Mutations in a minibinder against flagellar protein FlgN

The starting design was a 66-residue minibinder, modelled with its first helix lying against the helices of FlgN from Verrucomicrobiota and its second strand touching one edge of the site.

Target sequence: MSENRFAYFIEALETLENLLHAETQAIAAKDLDTIDSIMSQKDDCLKNLLSAKDKLHGDPRNNDLANQRIDFVMNLQARNAKSFEILKDKTSERNNQKSTLSTNDGKARSAYLNN

Starting binder: ELRLIRKGRESLYEYEFEFKGKSYLFPFSAATPEEVLAYRQRILPFLLLIQFNDYPAEAAQRRLQQ

In silico complex, binder last:
Amino acid sequence: MSENRFAYFIEALETLENLLHAETQAIAAKDLDTIDSIMSQKDDCLKNLLSAKDKLHGDPRNNDLANQRIDFVMNLQARNAKSFEILKDKTSERNNQKSTLSTNDGKARSAYLNN
Amino acid sequence: ELRLIRKGRESLYEYEFEFKGKSYLFPFSAATPEEVLAYRQRILPFLLLIQFNDYPAEAAQRRLQQ
Repeated sequence: MSENRFAYFIEALETLENLLHAETQAIAAKDLDTIDSIMSQKDDCLKNLLSAKDKLHGDPRNNDLANQRIDFVMNLQARNAKSFEILKDKTSERNNQKSTLSTNDGKARSAYLNN
Repeated sequence: ELRLIRKGRESLYEYEFEFKGKSYLFPFSAATPEEVLAYRQRILPFLLLIQFNDYPAEAAQRRLQQ
């Protein structure tokens, strides 16, 4: 009974880890549709992980393997969140530079307005 | 669960996280799909902290509003 519950918890944790690795690749590829799909799957996985954790008889951090896996997953999620923020900021910066590079229209429009 | 609360130039969203029988709400505004994804990504590390590190959910709500 407790061996099966622990195995299910570890499987849920591995599922989240695999989603996070796939997300790292999707962020590098700038694939927003895949990122959005992975975010939905992570939501479902987090609910399953919480349920699996609640069914354990003890704190999974008392197991060395589980503790290491929890820390790895948390660090990987934090890294992906930072990587996506950088992607979002670079996308916004590139769009702003594209607008700025339309200088003839902006310069002509500014001359009309200042007149 | 992500919900659209009010549509506009900046839409108001609410992410709901149920933990130990209580619902915790994380409201945010976003104008683009990239901003929605970025806020969802910012929330997830705090959900893991709440779940595995006894991080107070109310503290996560305060931190995410800044």

Near the start of the binder helix, R40 formed salt bridges with target D36 and D43. In the middle, Q41 hydrogen-bonded to target E23 and Q77, while L44 and L48 supplied nonpolar packing. Further along, F52 sat among target F9, L49, K53 and I70. All structures and outcomes here were computed, and none was confirmed by experiment. Each round mutated the best design so far.

Round 1 introduced P33R and R40Y, and predicted binding went down. R33 gained salt bridges to target D33 and D36, while Y40 exchanged the arginine's salt bridges for hydrogen bonds to target D43 and packing against K42. Binder L44 also lost target M39. The gains apparently did not cover the losses, and the pair was dropped.

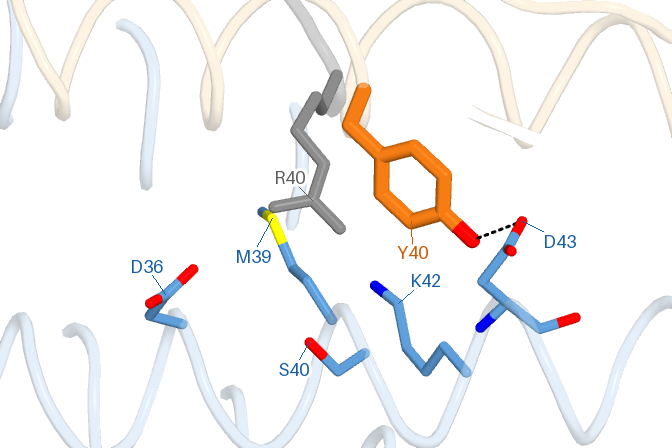
R40Y beside target D36, M39, K42 and D43, with the old side chain in gray, the new one in orange and target residues in blue. Throughout, dashed lines are the polar contacts of just the one model drawn; only those that persist from model to model count as bonds in the text.

When L37M and A38P were introduced in round 2, the predicted complex was far weaker. L37 had rested on target D36 and F84, and A38 on target F84 and K88, but the mutant could not be placed reliably. Proline may have disrupted the helix, although its effect was not separated from the methionine's.

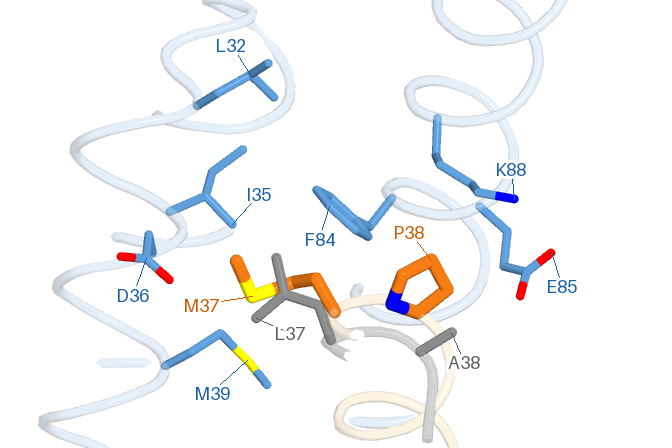
L37M and A38P near target D36, F84 and K88.

Round 3 tried Q51Y, which seemed to hurt predicted binding. The glutamine had lain against target L50 with a backbone hydrogen bond to K53. Tyrosine touched both and hydrogen-bonded to target D54 and the L50 backbone, but binder L48 lost target L46. Fitting the ring may have disturbed neighbouring packing.

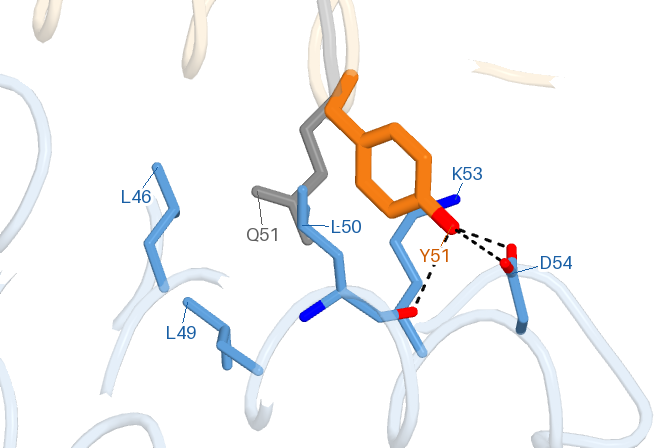
Q51Y near target L46, L50, K53 and D54.

With Q41W and L44N in round 4, the binder was predicted to bind far less avidly. No dependable pose emerged. Tryptophan is unlikely to reproduce the glutamine's hydrogen bonds to target E23 and Q77, and asparagine offers little of the nonpolar surface that leucine had laid against target M39, K42 and Q77. Either could have been responsible.

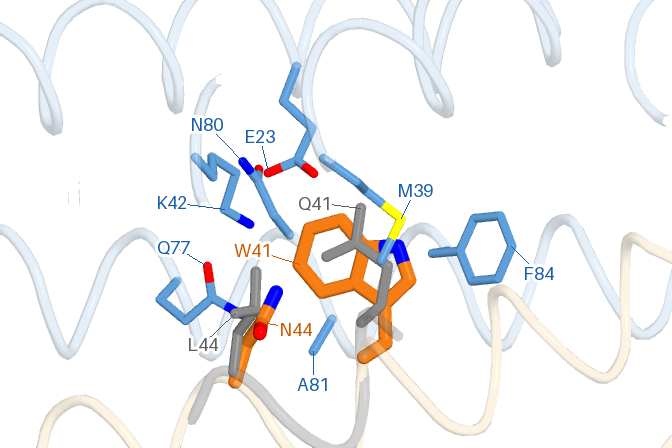
Q41W and L44N near target E23, M39, K42 and Q77.

Round 5 made Q41H and L44R, and predicted binding fell sharply. Again the binder's placement was too uncertain to read contacts from. Histidine has a different hydrogen-bonding geometry from glutamine, and arginine would bring positive charge near target K42, but both explanations were conjecture.

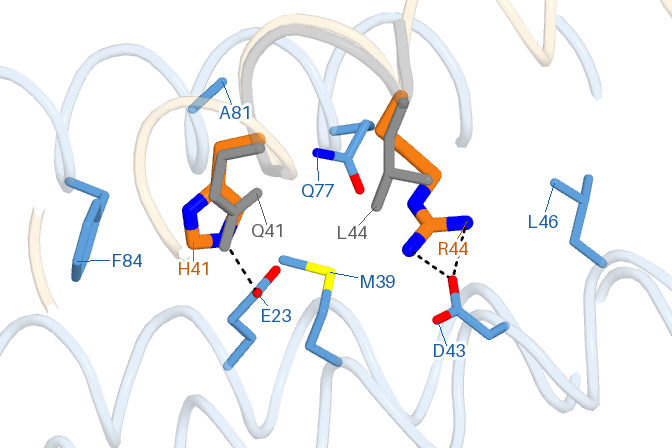
Q41H and L44R near target E23, D43, L46 and Q77.

When round 6 introduced F19T and Q41V, the modelled complex was much weaker. V41 kept the packing against target M39, A81 and F84 but could not hydrogen-bond to E23 or Q77, suggesting that packing alone was insufficient here. However, T19 also lost target L50, and binder L48 lost target L46, so the cost may have been shared.

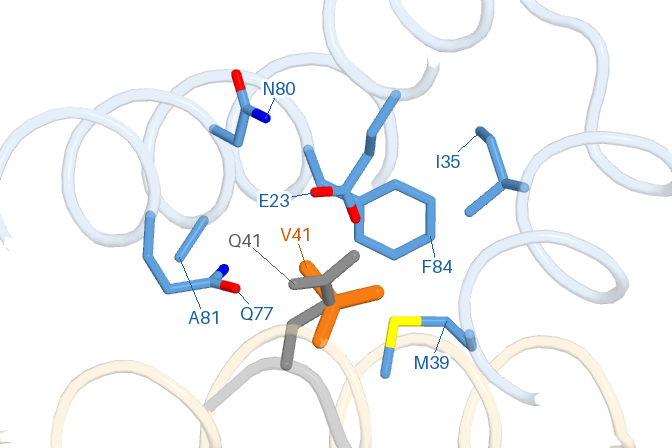
Q41V among target E23, M39, Q77, A81 and F84.

Round 7 paired A38L with Q51N, which appeared to harm predicted binding. L38 reached target E85 as well as F84 and K88, and N51 kept the glutamine's contacts. Target L46 now met binder L47 instead of L48. These contacts did not explain the decline, and the starting design remained the best so far.

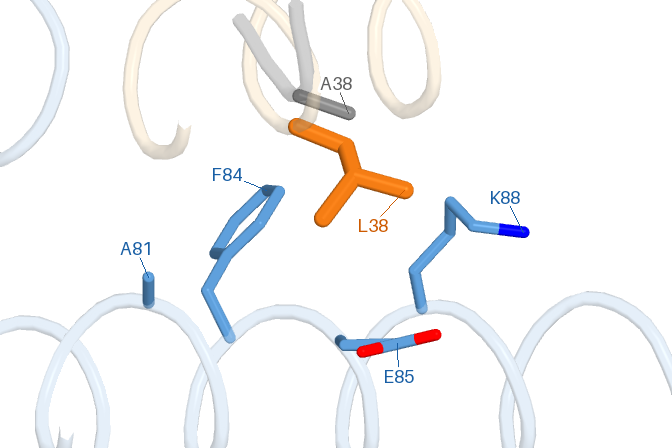
A38L near target F84, E85 and K88.

With R40Y and P45V in round 8, the binder was expected to bind more avidly. Y40 gave up the salt bridges, stayed against target M39 and hydrogen-bonded to the D43 backbone. V45 added target A78 to the proline's contact with Q77, and binder Q41 gained a hydrogen bond to target K42 and a backbone one to Q77. Since R40Y had been in a losing pair earlier, removing a mid-helix proline was a plausible cause, though it was not tested alone. Both mutations were carried forward.

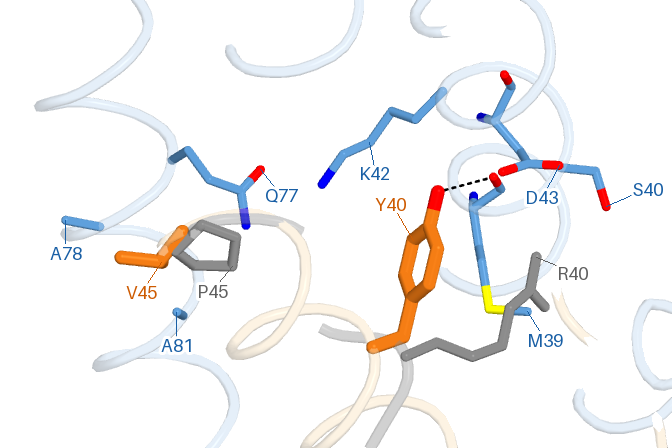
R40Y and P45V near target M39, D43, Q77 and A78.

Round 9 made L44F, and predicted binding went up. In the best design so far, the leucine had touched only target Q77, whereas phenylalanine reached target L16, K42 and L46 too. The larger ring probably filled a space lined by the leucines and the hydrocarbon stem of the lysine. As the only mutation, it could take the credit, and it was kept.

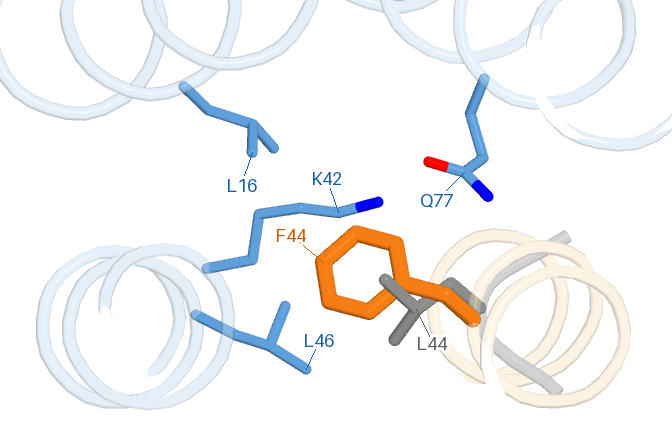
L44F among target L16, K42, L46 and Q77.

When F44Y and Q51F were introduced in round 10, the computed complex was far weaker. The binder sat differently: Y44 lay against target M74, Q77 and A78, away from L16, K42 and L46, and F51 left target L50 for the patch around F9, L49 and I70 that binder F52 had occupied. A poorly accommodated hydroxyl or a competing aromatic ring could have caused the shift.

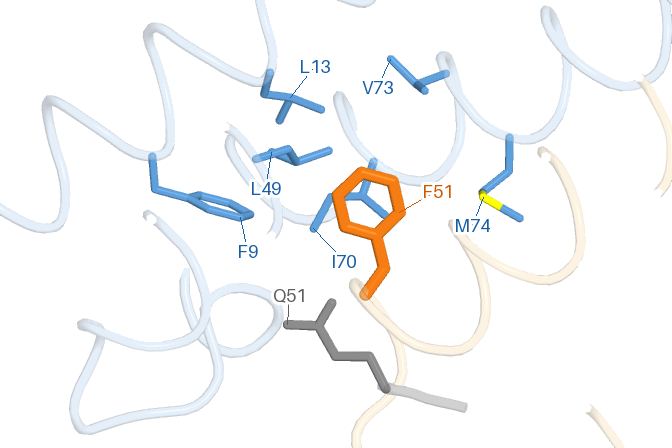
Q51F near target F9, L49, I70 and M74, with the old binder laid onto the new pose.

Round 11 tried E18F, which seemed neutral for predicted binding. Glutamate and phenylalanine alike only grazed target L50 from this strand position, which probably explains why so different a side chain mattered so little. It was not kept.

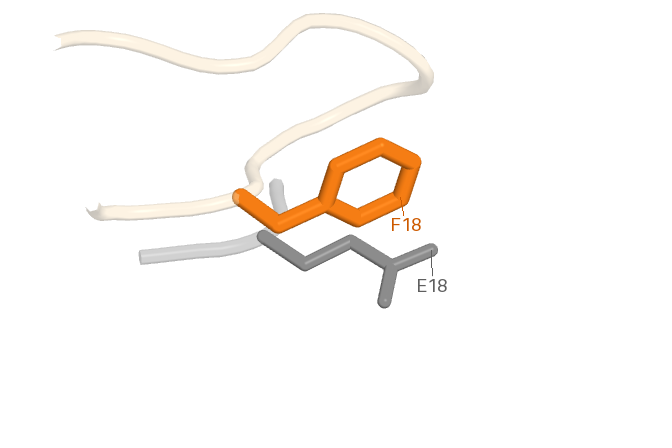
E18F, with no target residue close enough to draw.

With F19H and Y40R in round 12, the binder was predicted to bind about as before. H19 lost the contact with target L50, while R40 recovered salt bridges to target D36 and D43 in place of the tyrosine's hydrogen bonds. Either both changes were minor or they offset each other. The best design so far retained F19 and Y40.

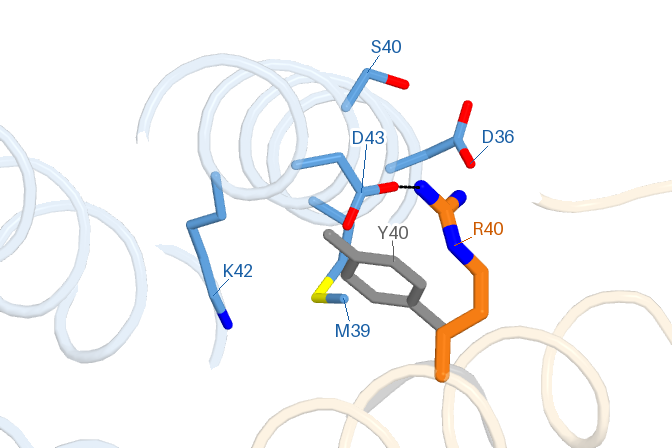
Y40R near target D36, M39 and D43.

Round 13 made F44H and F52I, and predicted binding dropped. H44 hydrogen-bonded to target K42 and D43 but no longer reached L16. I52 picked up target M74 but lost F9 and the backbone hydrogen bond to R61. Both sites had given up a large nonpolar ring, so poorer filling of either could account for the result.

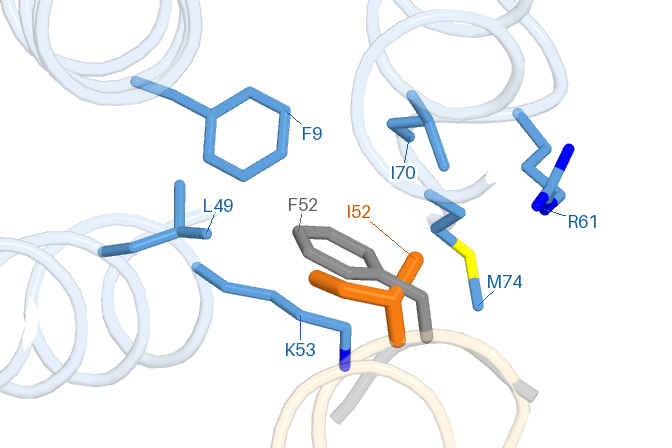
F52I among target F9, L49, K53, I70 and M74.

When round 14 introduced L37F and L47F, the predicted complex was much weaker. F37 added target L32 and D36 to the leucine's contacts with I35, M39 and F84, and F47 stayed on target L46. New contacts appeared near the start of the binder helix, while binder L2 lost target M39. The contacts gave no clear reason for so large a loss, though crowding was possible.

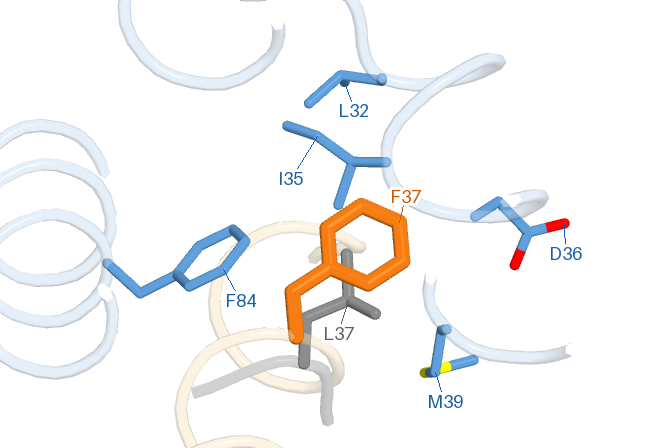
L37F among target L32, I35, D36, M39 and F84.

Round 15 tried F44K, which appeared to hurt modelled binding. Lysine formed a salt bridge with target D43 and still touched Q77, but lost the packing against L16, K42 and L46. This single change suggested that filling the nonpolar space was worth more than a charge pair at its rim, and F44 stayed.

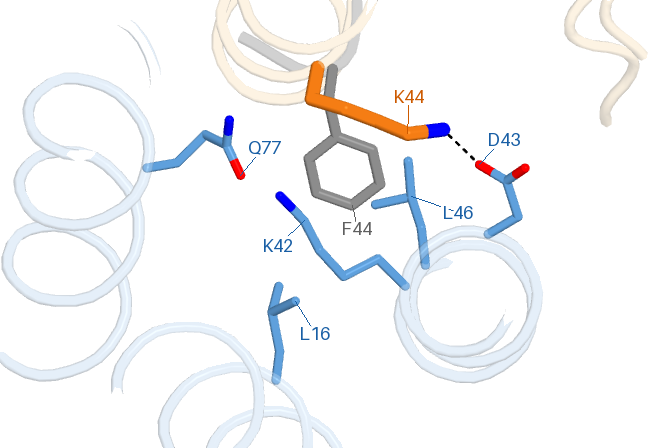
F44K near target L16, K42, D43, L46 and Q77.

With P33R and N53D in round 16, the binder was predicted to hold the target more avidly. Where proline had made no stable contact, R33 lay against target L32 and formed salt bridges with D33 and D36. D53 turned a hydrogen bond with target R61 into a salt bridge, and binder F17 and F19 gained contact with target K47. Complementary charges at both ends of the interface probably helped, but neither mutation was isolated, and P33R had been in a losing pair in round 1. Both were carried forward.

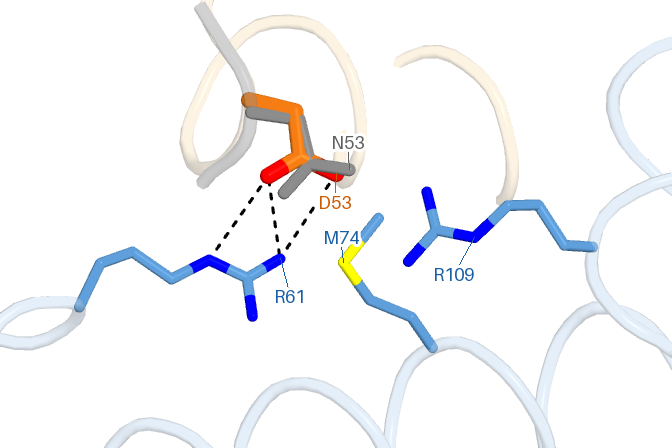
N53D near target R61, M74 and R109.

Round 17 made L49K, and predicted binding stayed put. Lysine kept the leucine's contact with target M74 and lost that with L113. Its long hydrocarbon stem may have supplied enough packing for this position. The mutation was not adopted.

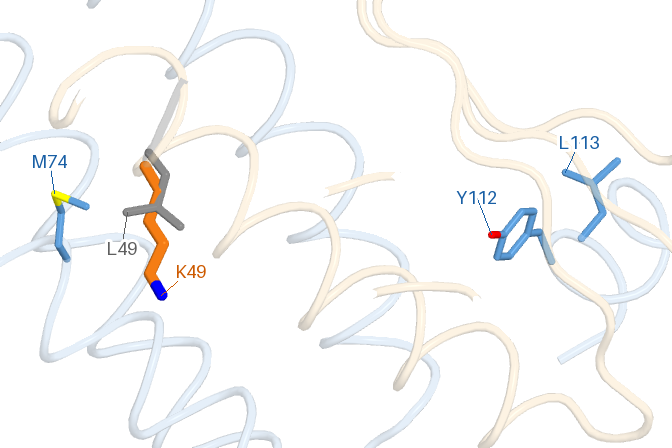
L49K near target M74, Y112 and L113.

When F52L and D53E were introduced in round 18, the modelled complex was weaker. L52 still touched target F9, L49 and I70 but lost L50 and K53, while E53 preserved the salt bridge to target R61. Binder F17 and F19 also lost target K47. The smaller side chain at 52 was a likely cause, consistent with round 13, though the longer acid could have contributed.

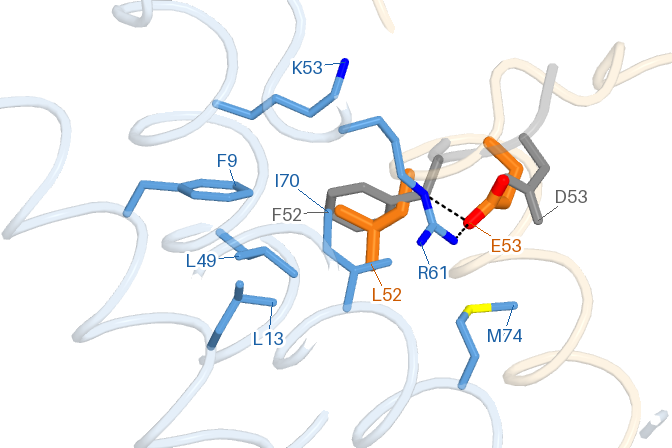
F52L and D53E near target F9, L49, K53, R61 and I70.

Round 19 combined L49K and Q51E, which seemed to leave predicted binding about the same. K49 again kept target M74 and lost L113, and E51 reproduced the glutamine's packing on target L50 and backbone hydrogen bond to K53. Since L49K alone had been neutral, glutamate appeared to be tolerated, perhaps because it is shaped like glutamine. Neither was kept.

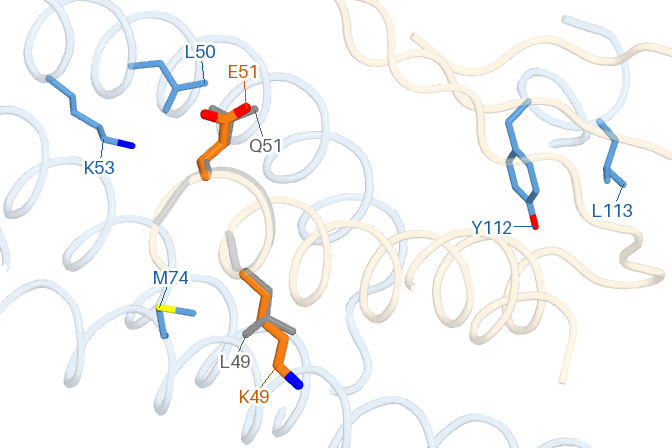
Q51E and L49K near target L50, K53, M74 and L113.

The best design overall came from round 16. It carried P33R, R40Y, L44F, P45V and N53D, had a confidently modelled interface, and was predicted to bind far better than the start.

Final binder: ELRLIRKGRESLYEYEFEFKGKSYLFPFSAATREEVLAYYQRIFVFLLLIQFDDYPAEAAQRRLQQ

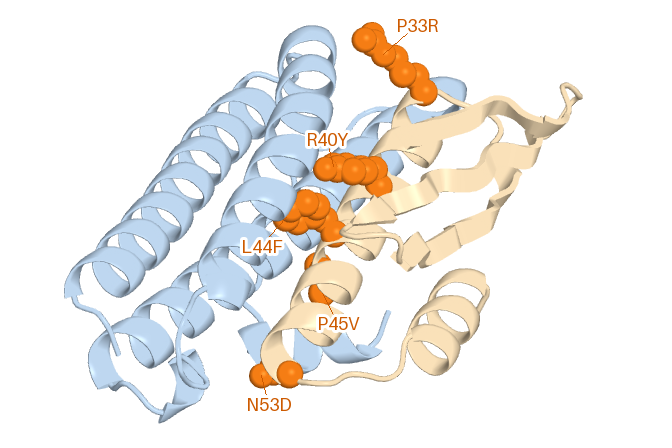
The final complex, with the target in pale blue, the binder in pale orange and side chains that differ from the start as orange spheres.

The predictions favored a binder helix with glutamine at 41, hydrogen-bonding to target E23, K42 and Q77, and phenylalanines at 44, against target L16 and L46, and at 52, against target F9, L49 and I70. The evidence was most direct for 44. Every replacement at 41 or 52 fared worse, but each came with another mutation. Around this core, the favored design had valine instead of proline at 45, arginine at 33 facing target D33 and D36, and aspartate at 53 facing target R61. Binder position 40 appeared to accept tyrosine or arginine, 49 leucine or lysine, and 51 glutamine or glutamate.

The predictions argued against polar or charged side chains at binder position 44 and aromatic rings at 51. On the weaker evidence of paired mutations, they also disfavored smaller side chains at 52, replacing the alanine at 38, and replacing the leucines at 37 and 47.